The target is a bacterial MerR family transcriptional regulator.

Target sequence: MKPLSTIIPDCVVWTTNDALANAMNISLTQLRRDAAVLKALGLIRQLQLEETQQRYKGFDRRDSEIMWLFRQLVRERGRTQAINSIHQTIEEFYHRERDRQESSRAS

Starting nanobody binder, numbered sequentially along the chain: QVQLVESGGGLVQAGGSLRLSCAASGFTIRRYSAAWYRQAPGKEREWVAAIDDDGSVIKYADSVKGRFTISRDNAKNTVYLQMNSLKPEDTAVYYCYVGRYRRYWGQGTQVTVSA

Backbone model:
């Protein structure tokens, strides 16, 4: 699995649908399809911009990372297996992140 | 502590119906997405249905569309799976999933559909 930084610079904290679809080299239709199932599973939030462009949807850095992990799984194993595997992939990612944070606090 | 308990499984004749329940304790499900997965003997666990925290996004696996309905009742802190027109291939252990930041799984409930 390649990190999100391979397609989006680390300083980018928000992406539009168009920007993320282009970075992942997929259509907007594929992006929206991926986002819908991931949102239903509670894995992304897909927050809207609240200012003058309220109808724009987009992804914060964490949601963009989950979208990128999922797209890589789709490319590697197909959509059905990606949906079955994405929970374990993210659960391992969060477990590793939590263990690292708890070890830092405990020391 | 946080716990998810599935119930409502059992033996049912093909064409019949069952309603699975997933009762949460130790937290309020209102802000969490919920899903059902199932695993048949000798097969990998597969996703069945999902519903986000406010119910605005509901998705189903193709194999269950039109037969199964996921729902939630925040007052009872419970997620449901209404299963209609059951087929022998629906035989599996059904697992409740509830998640957002933290992710929780139930112990599973057996559903057996006889011909």
């Amino acid at each position: 699995m390649k990190p999100l930084s391979t397609i989006i610079p680390d300083c980018v904290v928000w992406t539009t649908n168009d920007a993320l679809a282009n970075a992942m080299n997929i259509s907007l239709t594929q992006l929206r399809r991926d986002a819908a199932v991931l949102k239903a599973l509670g894995l992304i939030r897909q927050l809207q911009l609240e200012e003058t462009q309220q109808r724009y949807k987009g992804f914060d850095r964490r949601d963009s990372e989950i979208m990128w992990l999922f797209r890589q799984l789709v490319r590697e194993r197909g959509r059905t297996q990606a949906i079955n595997s994405i929970h374990q992939t993210i659960e391992e990612f969060y477990h590793r992140e939590r263990d690292r944070q708890e070890s830092s606090r405990a020391s | 502590q946080v716990q998810l308990v599935e119930s409502g499984g059992g033996l049912v004749q093909a064409g019949g119906s069952l309603r699975l329940s997933c009762a949460a304790s130790g937290f309020t499900i209102r802000r969490y997405s919920a899903a059902w997965y199932r695993q048949a003997p000798g097969k990998e666990r597969e996703w069945v249905a999902a519903i986000d925290d406010d119910g605005s996004v509901i998705k189903y696996a193709d194999s269950v569309k039109g037969r199964f309905t996921i729902s939630r009742d925040n007052a009872k802190n419970t997620v449901y799976l209404q299963m209609n027109s059951l087929k022998p291939e629906d035989t599996a252990v059904y697992y409740c999933y509830v998640g957002r930041y933290r992710r929780y799984w139930g112990q599973g409930t057996q559903v057996t559909v006889s011909a």

Every structure and binding outcome here comes from prediction, and none from measurement.

## Variant 1

Q: In CDR2 of the starting binder, Val57 rests against target Ala40. What happens on mutating valine 57 to serine?

A: Predicted affinity is essentially unchanged, so the starting design remains the running best. Ser57 only grazes target Ala36, Lys39 and Ala40, which suggests that the valine's packing contributes little.

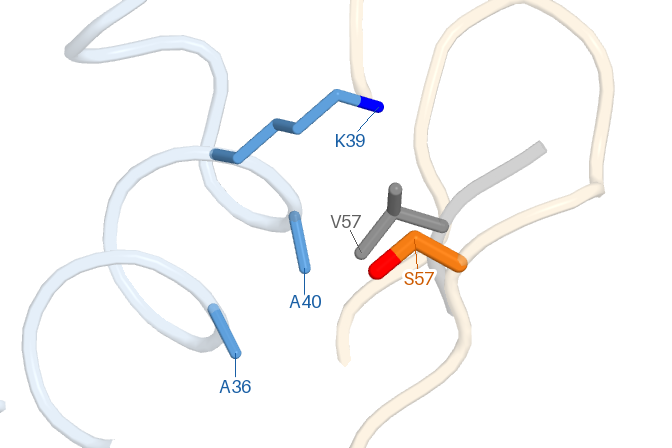
Valine 57 to serine beside target Ala36, Lys39 and Ala40, with the old side chain gray, the new one orange and target residues blue. Each close-up shows one of several predicted models, with close polar atoms joined by dashes; the text counts only contacts that most of the models share.

## Variant 2

Q: Binder Ile51, also in CDR2, just reaches target Ala40. How does isoleucine 51 to tryptophan fare?

A: The mutation is computed to be strongly unfavorable and is dropped. No reliable pose emerges. So faint a contact cannot explain this, though the bulky ring may disturb the nanobody's own packing.

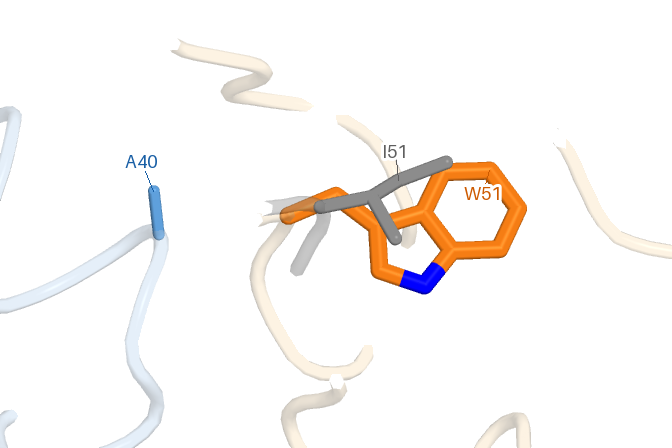
Isoleucine 51 to tryptophan, overlaid on the earlier pose near target Ala40.

## Variant 3

Q: Binder Ile51 grazes target Ala40. In CDR3, Tyr97 packs against and hydrogen-bonds to target His87, while Arg103 lies near the like charge of target Arg62. What follows from isoleucine 51 to valine, tyrosine 97 to glycine and arginine 103 to histidine?

A: The set is computed to be about neutral and is not kept. Val51 still grazes target Ala40, and Gly97 makes no lasting contact. His103 takes over the interactions with target His87 and hydrogen-bonds to the backbone of target Leu41, plausibly offsetting the lost tyrosine.

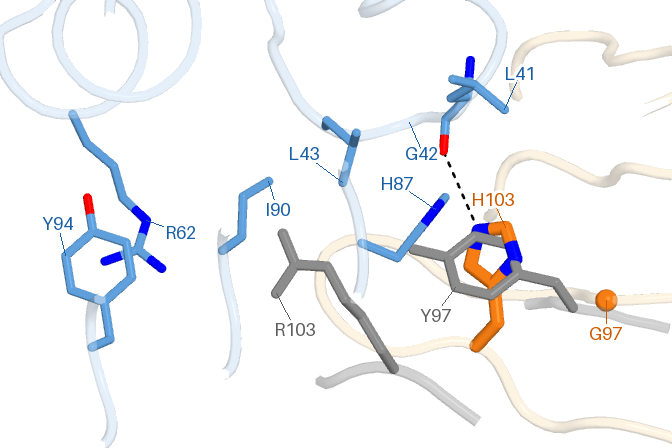
Arginine 103 to histidine and tyrosine 97 to glycine, with target Leu41, Arg62 and His87.

## Variant 4

Q: Binder Ala50 in CDR2 nestles against target Ala40 and Leu41, Tyr97 engages target His87, and Tyr101 in CDR3 leans on target Arg62. What about alanine 50 to tryptophan, tyrosine 97 to lysine and tyrosine 101 to alanine?

A: Predicted affinity falls sharply, and the running best stands. The binder cannot be placed with confidence. Tryptophan may overfill the alanine's space, but the loss of both tyrosines could also matter.

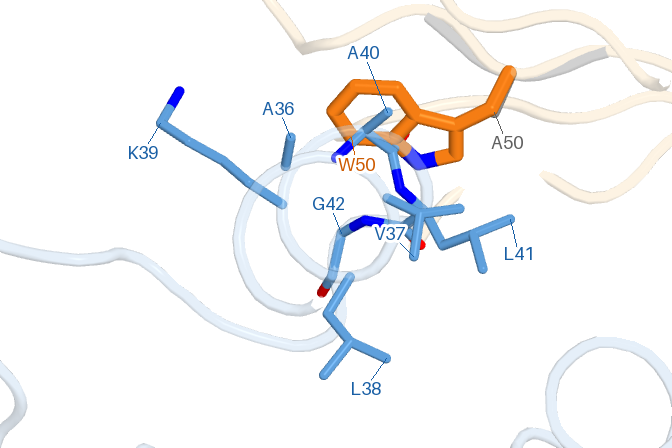
Alanine 50 to tryptophan, overlaid on the earlier pose near target Val37, Ala40 and Leu41.

## Variant 5

Q: Binder Tyr97 contacts target His87, Tyr101 contacts target Arg62, and Arg102 has no consistent partner. What comes of tyrosine 97 to aspartate, tyrosine 101 to phenylalanine and arginine 102 to glutamate?

A: These mutations are expected to hurt badly and are discarded. Without a trustworthy pose, the cause is uncertain. One possibility is that the new negative charges alter how CDR3 folds or are costly to bury.

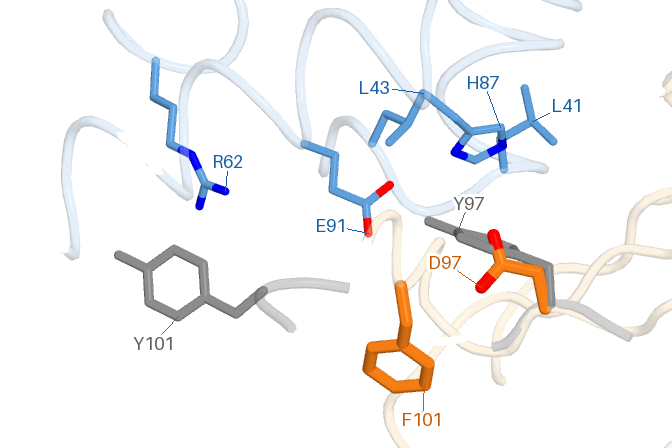
Tyrosine 101 to phenylalanine and tyrosine 97 to aspartate, overlaid on the earlier pose near target Leu41, Arg62 and His87.

## Variant 6

Q: Binder Ile51 makes only glancing contact with target Ala40. What does isoleucine 51 to methionine do?

A: It is predicted to strengthen binding, and this variant becomes the running best. Met51 touches target Ala40 just as lightly, so its contacts do not explain the gain. A flexible, unbranched side chain may let CDR2 settle differently.

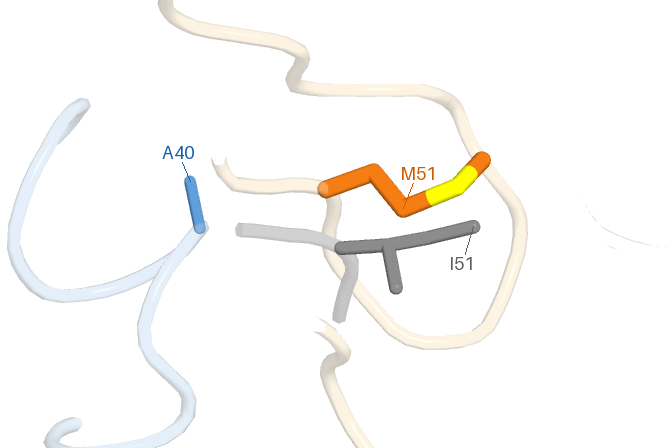
Isoleucine 51 to methionine, with target Ala40.

## Variant 7

Q: Binder Ala35 in CDR1 brushes target Leu41, Ala50 sits against target Ala40 and Leu41, and Val57 meets target Ala36 and Ala40. How do alanine 35 to tyrosine, alanine 50 to phenylalanine and valine 57 to tyrosine fare?

A: Together they are expected to reduce affinity greatly, and none is kept. No dependable complex is predicted. Aromatic rings probably need more room than the alanines leave beside this target helix.

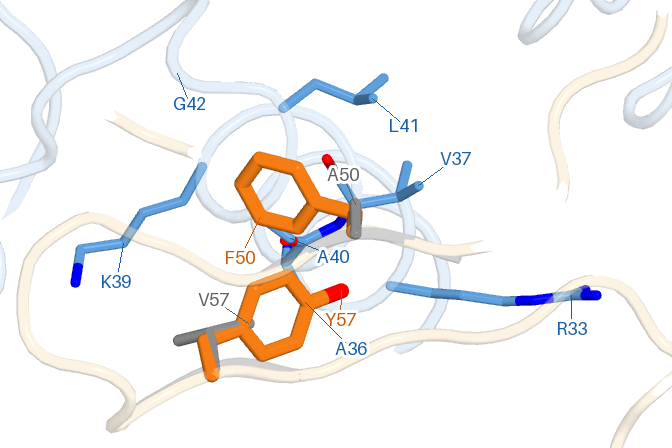
Valine 57 to tyrosine and alanine 50 to phenylalanine, overlaid on the earlier pose near target Ala36, Ala40 and Leu41.

## Variant 8

Q: Binder Lys59 in CDR2 lies against target Ala36. In CDR3, Gly99 skims target Gly42 and Tyr101 skims target Arg45. What results from lysine 59 to arginine, glycine 99 to leucine and tyrosine 101 to asparagine?

A: The combination is computed to be highly unfavorable and is set aside. Its pose is unresolved. Leucine may crowd the target loop or restrict a bend that glycine allows, although no mutation is isolated here.

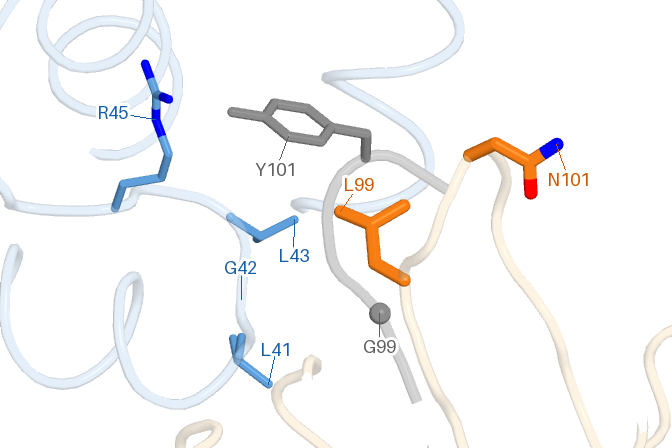
Glycine 99 to leucine and tyrosine 101 to asparagine, overlaid on the earlier pose near target Gly42 and Arg45.

## Variant 9

Q: Binder Arg31 in CDR1 has no persistent contact with the target. What is the effect of arginine 31 to aspartate?

A: Predicted affinity stays about level, and the running best keeps its arginine. Asp31 finds no partner either, so the charge reversal probably lies too far from the target to matter.

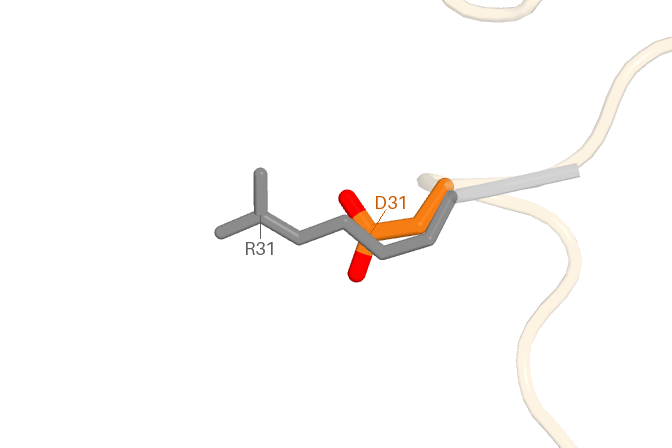
Arginine 31 to aspartate, with no target residue near enough to draw.

## Variant 10

Q: Binder Ser33 in CDR1 hydrogen-bonds to the target backbone at Lys39, Ala40 and Gly42 and touches target Leu41. Binder Ala50 meets target Ala40 and Leu41, and Val57 meets target Ala36 and Ala40. What about serine 33 to lysine, alanine 50 to valine and valine 57 to tyrosine?

A: The set is predicted to weaken binding severely and is dropped. No convincing pose remains. A long lysine is unlikely to reproduce the serine hydroxyl's close hydrogen bonds, and Val50 may add crowding.

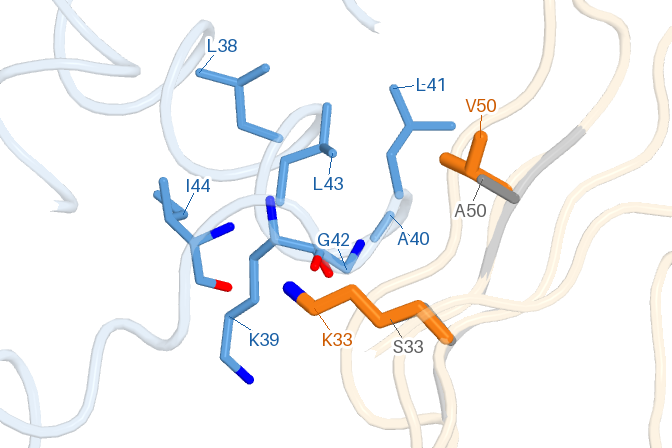
Serine 33 to lysine and alanine 50 to valine, overlaid on the earlier pose near target Lys39, Ala40, Leu41 and Gly42.

## Variant 11

Q: Binder Tyr97 hydrogen-bonds to the backbone of target Leu41 and rests on target His87. Binder Arg100 grazes target Gly42 and Arg45, and Arg103 forms a salt bridge with target Glu91. What follows from tyrosine 97 to methionine, arginine 100 to glutamine and arginine 103 to tryptophan?

A: Predicted affinity rises, and all three mutations join Met51 in the running best. Trp103 covers target Leu43, His87, Ile90 and Glu91, with a hydrogen bond to that glutamate, while Met97 meets target Leu41. Gln100 hydrogen-bonds to the target backbone at Gly42 and Ile44 and lies against target Gly42 and Arg45. Binder Tyr101 gains packing with target Leu43 and Ile44 and a backbone-to-backbone hydrogen bond with target Gly42.

Broader nonpolar contact and less positive charge near target Arg45 may both contribute, but this variant cannot separate them.

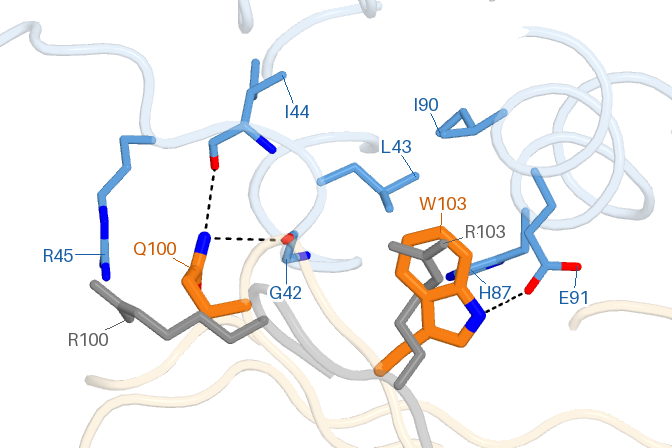
Arginine 103 to tryptophan and arginine 100 to glutamine, with target Gly42, Leu43, Arg45, His87, Ile90 and Glu91.

## Variant 12

Q: Binder Ala35 lightly touches target Leu41, Ala50 fits against target Ala40 and Leu41, and Ser56 in CDR2 just reaches target Lys39. What comes of alanine 35 to isoleucine, alanine 50 to asparagine and serine 56 to threonine?

A: Predicted affinity falls steeply, leaving the running best as it is. The binder has no reliable placement. Larger side chains may not fit around target Leu41, and a polar amide seems a poor match for that nonpolar patch.

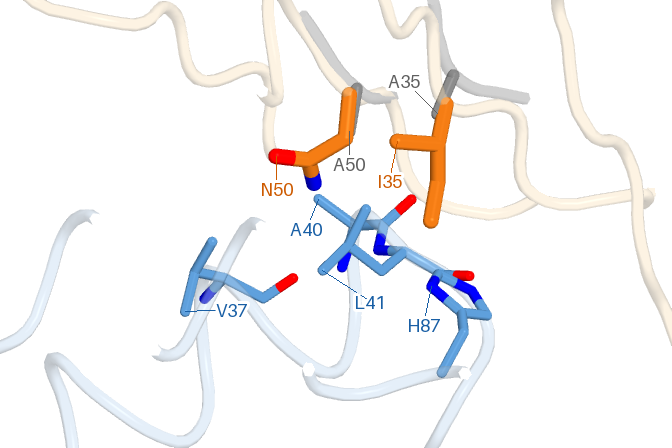
Alanine 50 to asparagine and alanine 35 to isoleucine, overlaid on the earlier pose near target Ala40 and Leu41.

## Variant 13

Q: Binder Ala50 contacts target Ala40 and Leu41, Lys59 skims target Ala36, Val37 and Ala40, and Gln100 hydrogen-bonds to the target backbone at Gly42 and Ile44. How do alanine 50 to proline, lysine 59 to valine and glutamine 100 to proline fare?

A: This variant is expected to hurt binding greatly and is not carried forward. Its contacts cannot be assigned with confidence. Proline restricts the backbone and lacks an amide hydrogen, so either proline could distort the binding surface.

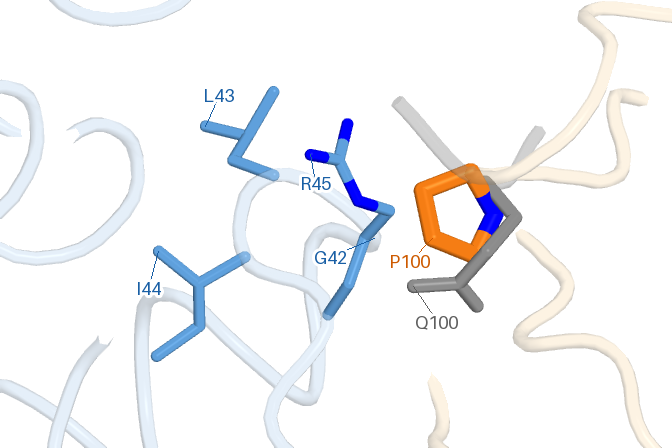
Glutamine 100 to proline, with target Gly42, Leu43, Ile44 and Arg45.

## Variant 14

Q: Binder Met51 brushes target Ala40, Lys59 brushes target Ala36, Val37 and Ala40, and Met97 rests on target Leu41. What results from methionine 51 to isoleucine, lysine 59 to valine and methionine 97 to tyrosine?

A: The mutations are expected to enhance affinity, giving a new running best with the starting residues back at 51 and 97. Val59 packs against target Ala36 and Val37, and Ile51 still only brushes target Ala40. Tyr97 lies against target Leu41 and His87, hydrogen-bonding to the leucine's backbone and to the histidine. Meanwhile, binder framework residue Tyr37 loses its hold on target His87, and Gln100 loses its hydrogen bond to target Gly42.

A nonpolar valine on a nonpolar helix face and a tyrosine spanning two helices plausibly outweigh those losses together.

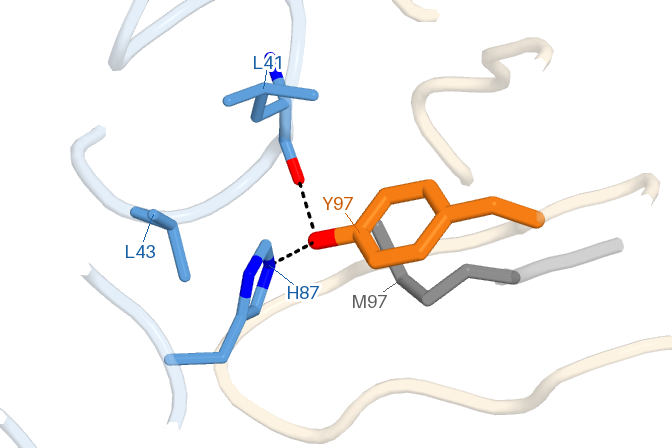
Methionine 97 to tyrosine, with target Leu41, Leu43 and His87.

## Variant 15

Q: Binder Trp103 lies across target Leu43, His87, Ile90 and Glu91. What does tryptophan 103 to valine do?

A: This mutation alone is predicted to weaken binding greatly, so the tryptophan stays. Val103 scarcely reaches target His87. Binder Tyr101 loses its backbone hydrogen bond to target Gly42, and framework Trp47 loses its packing with target Val37. New contacts of Gln100 with target Gly42 and Tyr101 with target Arg62 apparently do not compensate. The broad indole ring likely both covers its patch and steadies CDR3.

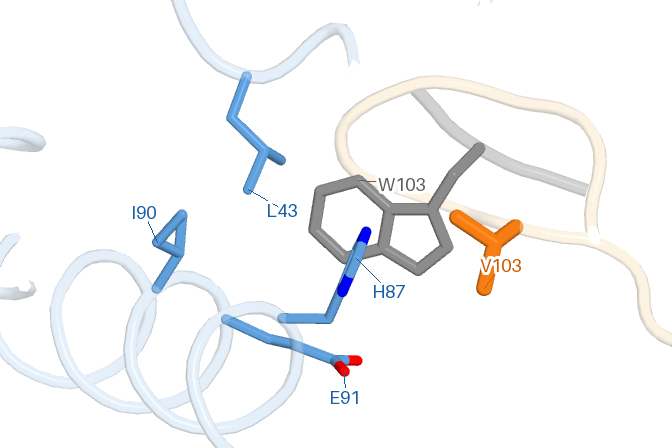
Tryptophan 103 to valine, with target Leu43, His87, Ile90 and Glu91.

## Variant 16

Q: Binder Ile51 grazes target Ala40, and Gly99 grazes target Leu41 and Gly42. Binder Tyr101 packs against target Leu43 and Arg45 and hydrogen-bonds to target Asp63 and, backbone to backbone, Gly42. What about isoleucine 51 to phenylalanine, glycine 99 to phenylalanine and tyrosine 101 to arginine?

A: The trio is computed to be very unfavorable and is discarded. No credible pose is found. The added rings may be too bulky, and Arg101 would bring positive charge close to target Arg45.

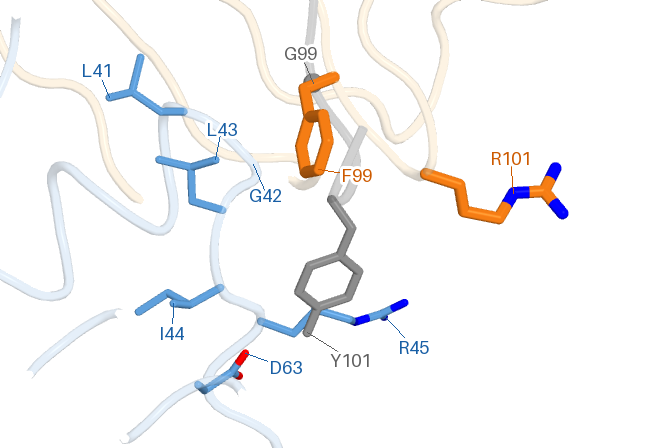
Tyrosine 101 to arginine and glycine 99 to phenylalanine, overlaid on the earlier pose near target Gly42, Arg45 and Asp63.

## Variant 17

Q: Binder Val57 touches target Ala36, Tyr97 spans target Leu41 and His87, and Tyr101 engages target Gly42, Leu43, Arg45 and Asp63. What follows from valine 57 to aspartate, tyrosine 97 to histidine and tyrosine 101 to lysine?

A: Predicted affinity falls a long way, and the running best holds. Asp57 packs against target Lys39 and Ala40 and forms a salt bridge with that lysine, but His97 only skims target His87 and Lys101 has no stable contact. Binder Tyr37, Trp47 and Trp103 lose packing with target Leu41, Val37 and Ile90, respectively. Hydrogen bonds appear from the binder's own Arg45 backbone to target Asn84 and from Trp103 to target His87. The new polar contacts seem unable to replace the lost aromatic packing.

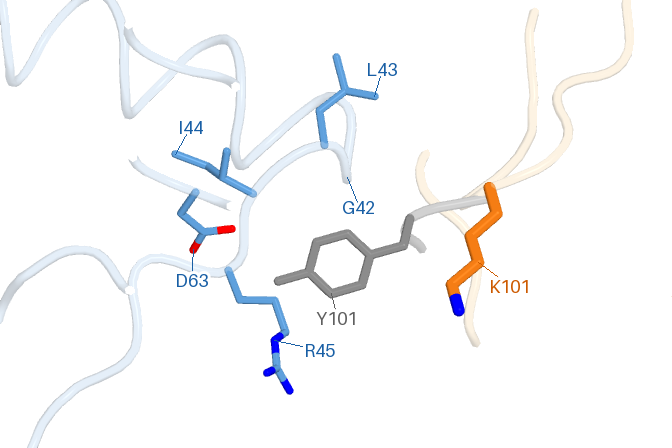
Tyrosine 101 to lysine, with target Gly42, Leu43, Arg45 and Asp63.

## Variant 18

Q: Binder Gln100 now makes only light contact with target Gly42. What is the effect of glutamine 100 to arginine?

A: No real change in affinity is predicted, and glutamine is retained. Arg100 makes the same light contact, suggesting that the choice between these side chains matters little in this design.

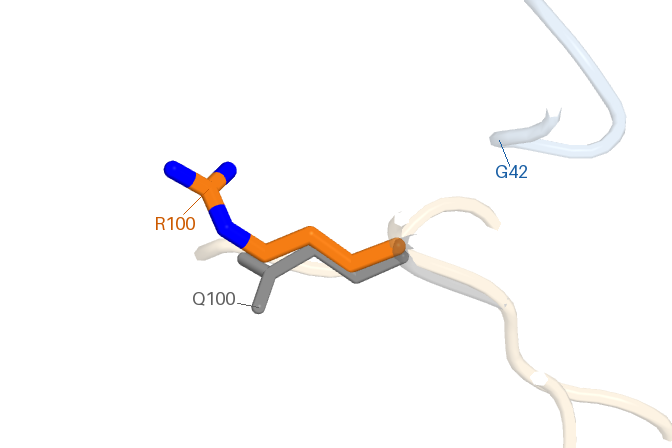
Glutamine 100 to arginine, with target Gly42.

## Variant 19

Q: Binder Ala50 sits against target Ala40 and Leu41, Asp52 in CDR2 forms a salt bridge with target Lys39, and Tyr97 links target Leu41 and His87. How do alanine 50 to proline, aspartate 52 to asparagine and tyrosine 97 to isoleucine fare?

A: They are expected to reduce affinity sharply and are not kept. The pose is too uncertain to interpret. Backbone strain from proline, loss of the charge pair and removal of the tyrosine hydroxyl are all possible causes.

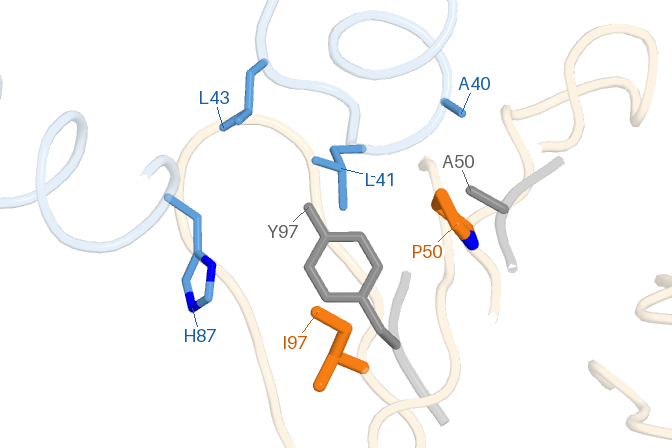
Alanine 50 to proline and tyrosine 97 to isoleucine, overlaid on the earlier pose near target Ala40, Leu41 and His87.

## What the predictions favor

The overall best is variant 14, with a confidently modelled interface and much higher predicted affinity than the start. Its net mutations are lysine 59 to valine, arginine 100 to glutamine and arginine 103 to tryptophan.

Final sequence: QVQLVESGGGLVQAGGSLRLSCAASGFTIRRYSAAWYRQAPGKEREWVAAIDDDGSVIVYADSVKGRFTISRDNAKNTVYLQMNSLKPEDTAVYYCYVGQYRWYWGQGTQVTVSA

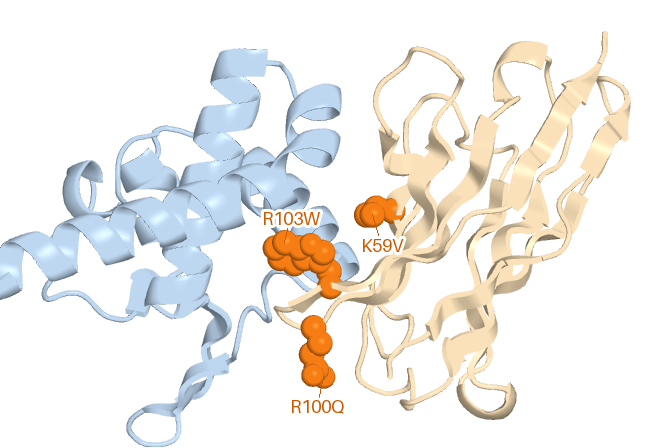
The whole final complex, with the target pale blue, the binder pale orange and side chains that differ from the start as orange spheres.

The predictions favor an aromatic CDR3. The clearest case, supported by a single mutation, is a broad tryptophan at binder position 103 over target Leu43, His87, Ile90 and Glu91. Tyrosines combine packing with hydrogen bonds, Tyr97 between target Leu41 and His87 and Tyr101 along the target loop from Gly42 to Arg45. Position 97 has some latitude, since glycine and methionine are tolerated alongside a new ring at 103.

Against the target helix from Ala36 to Leu41, the favored binder residues are mostly compact: Ser33 for hydrogen bonds to the backbone, Ala50 and Val59 for nonpolar packing, and Asp52 opposite target Lys39. In the framework, Tyr37 meets target Leu41, and Trp47 meets target Val37, Ile83 and Asn84. Binder positions 31, 57 and 100 each accept a substitution with little predicted effect.

The predictions argue directly against valine at binder position 103 and tryptophan at 51. They also disfavor replacing binder Ala50 or Tyr101 and enlarging Ala35 or Gly99, although that evidence comes only from combined mutations.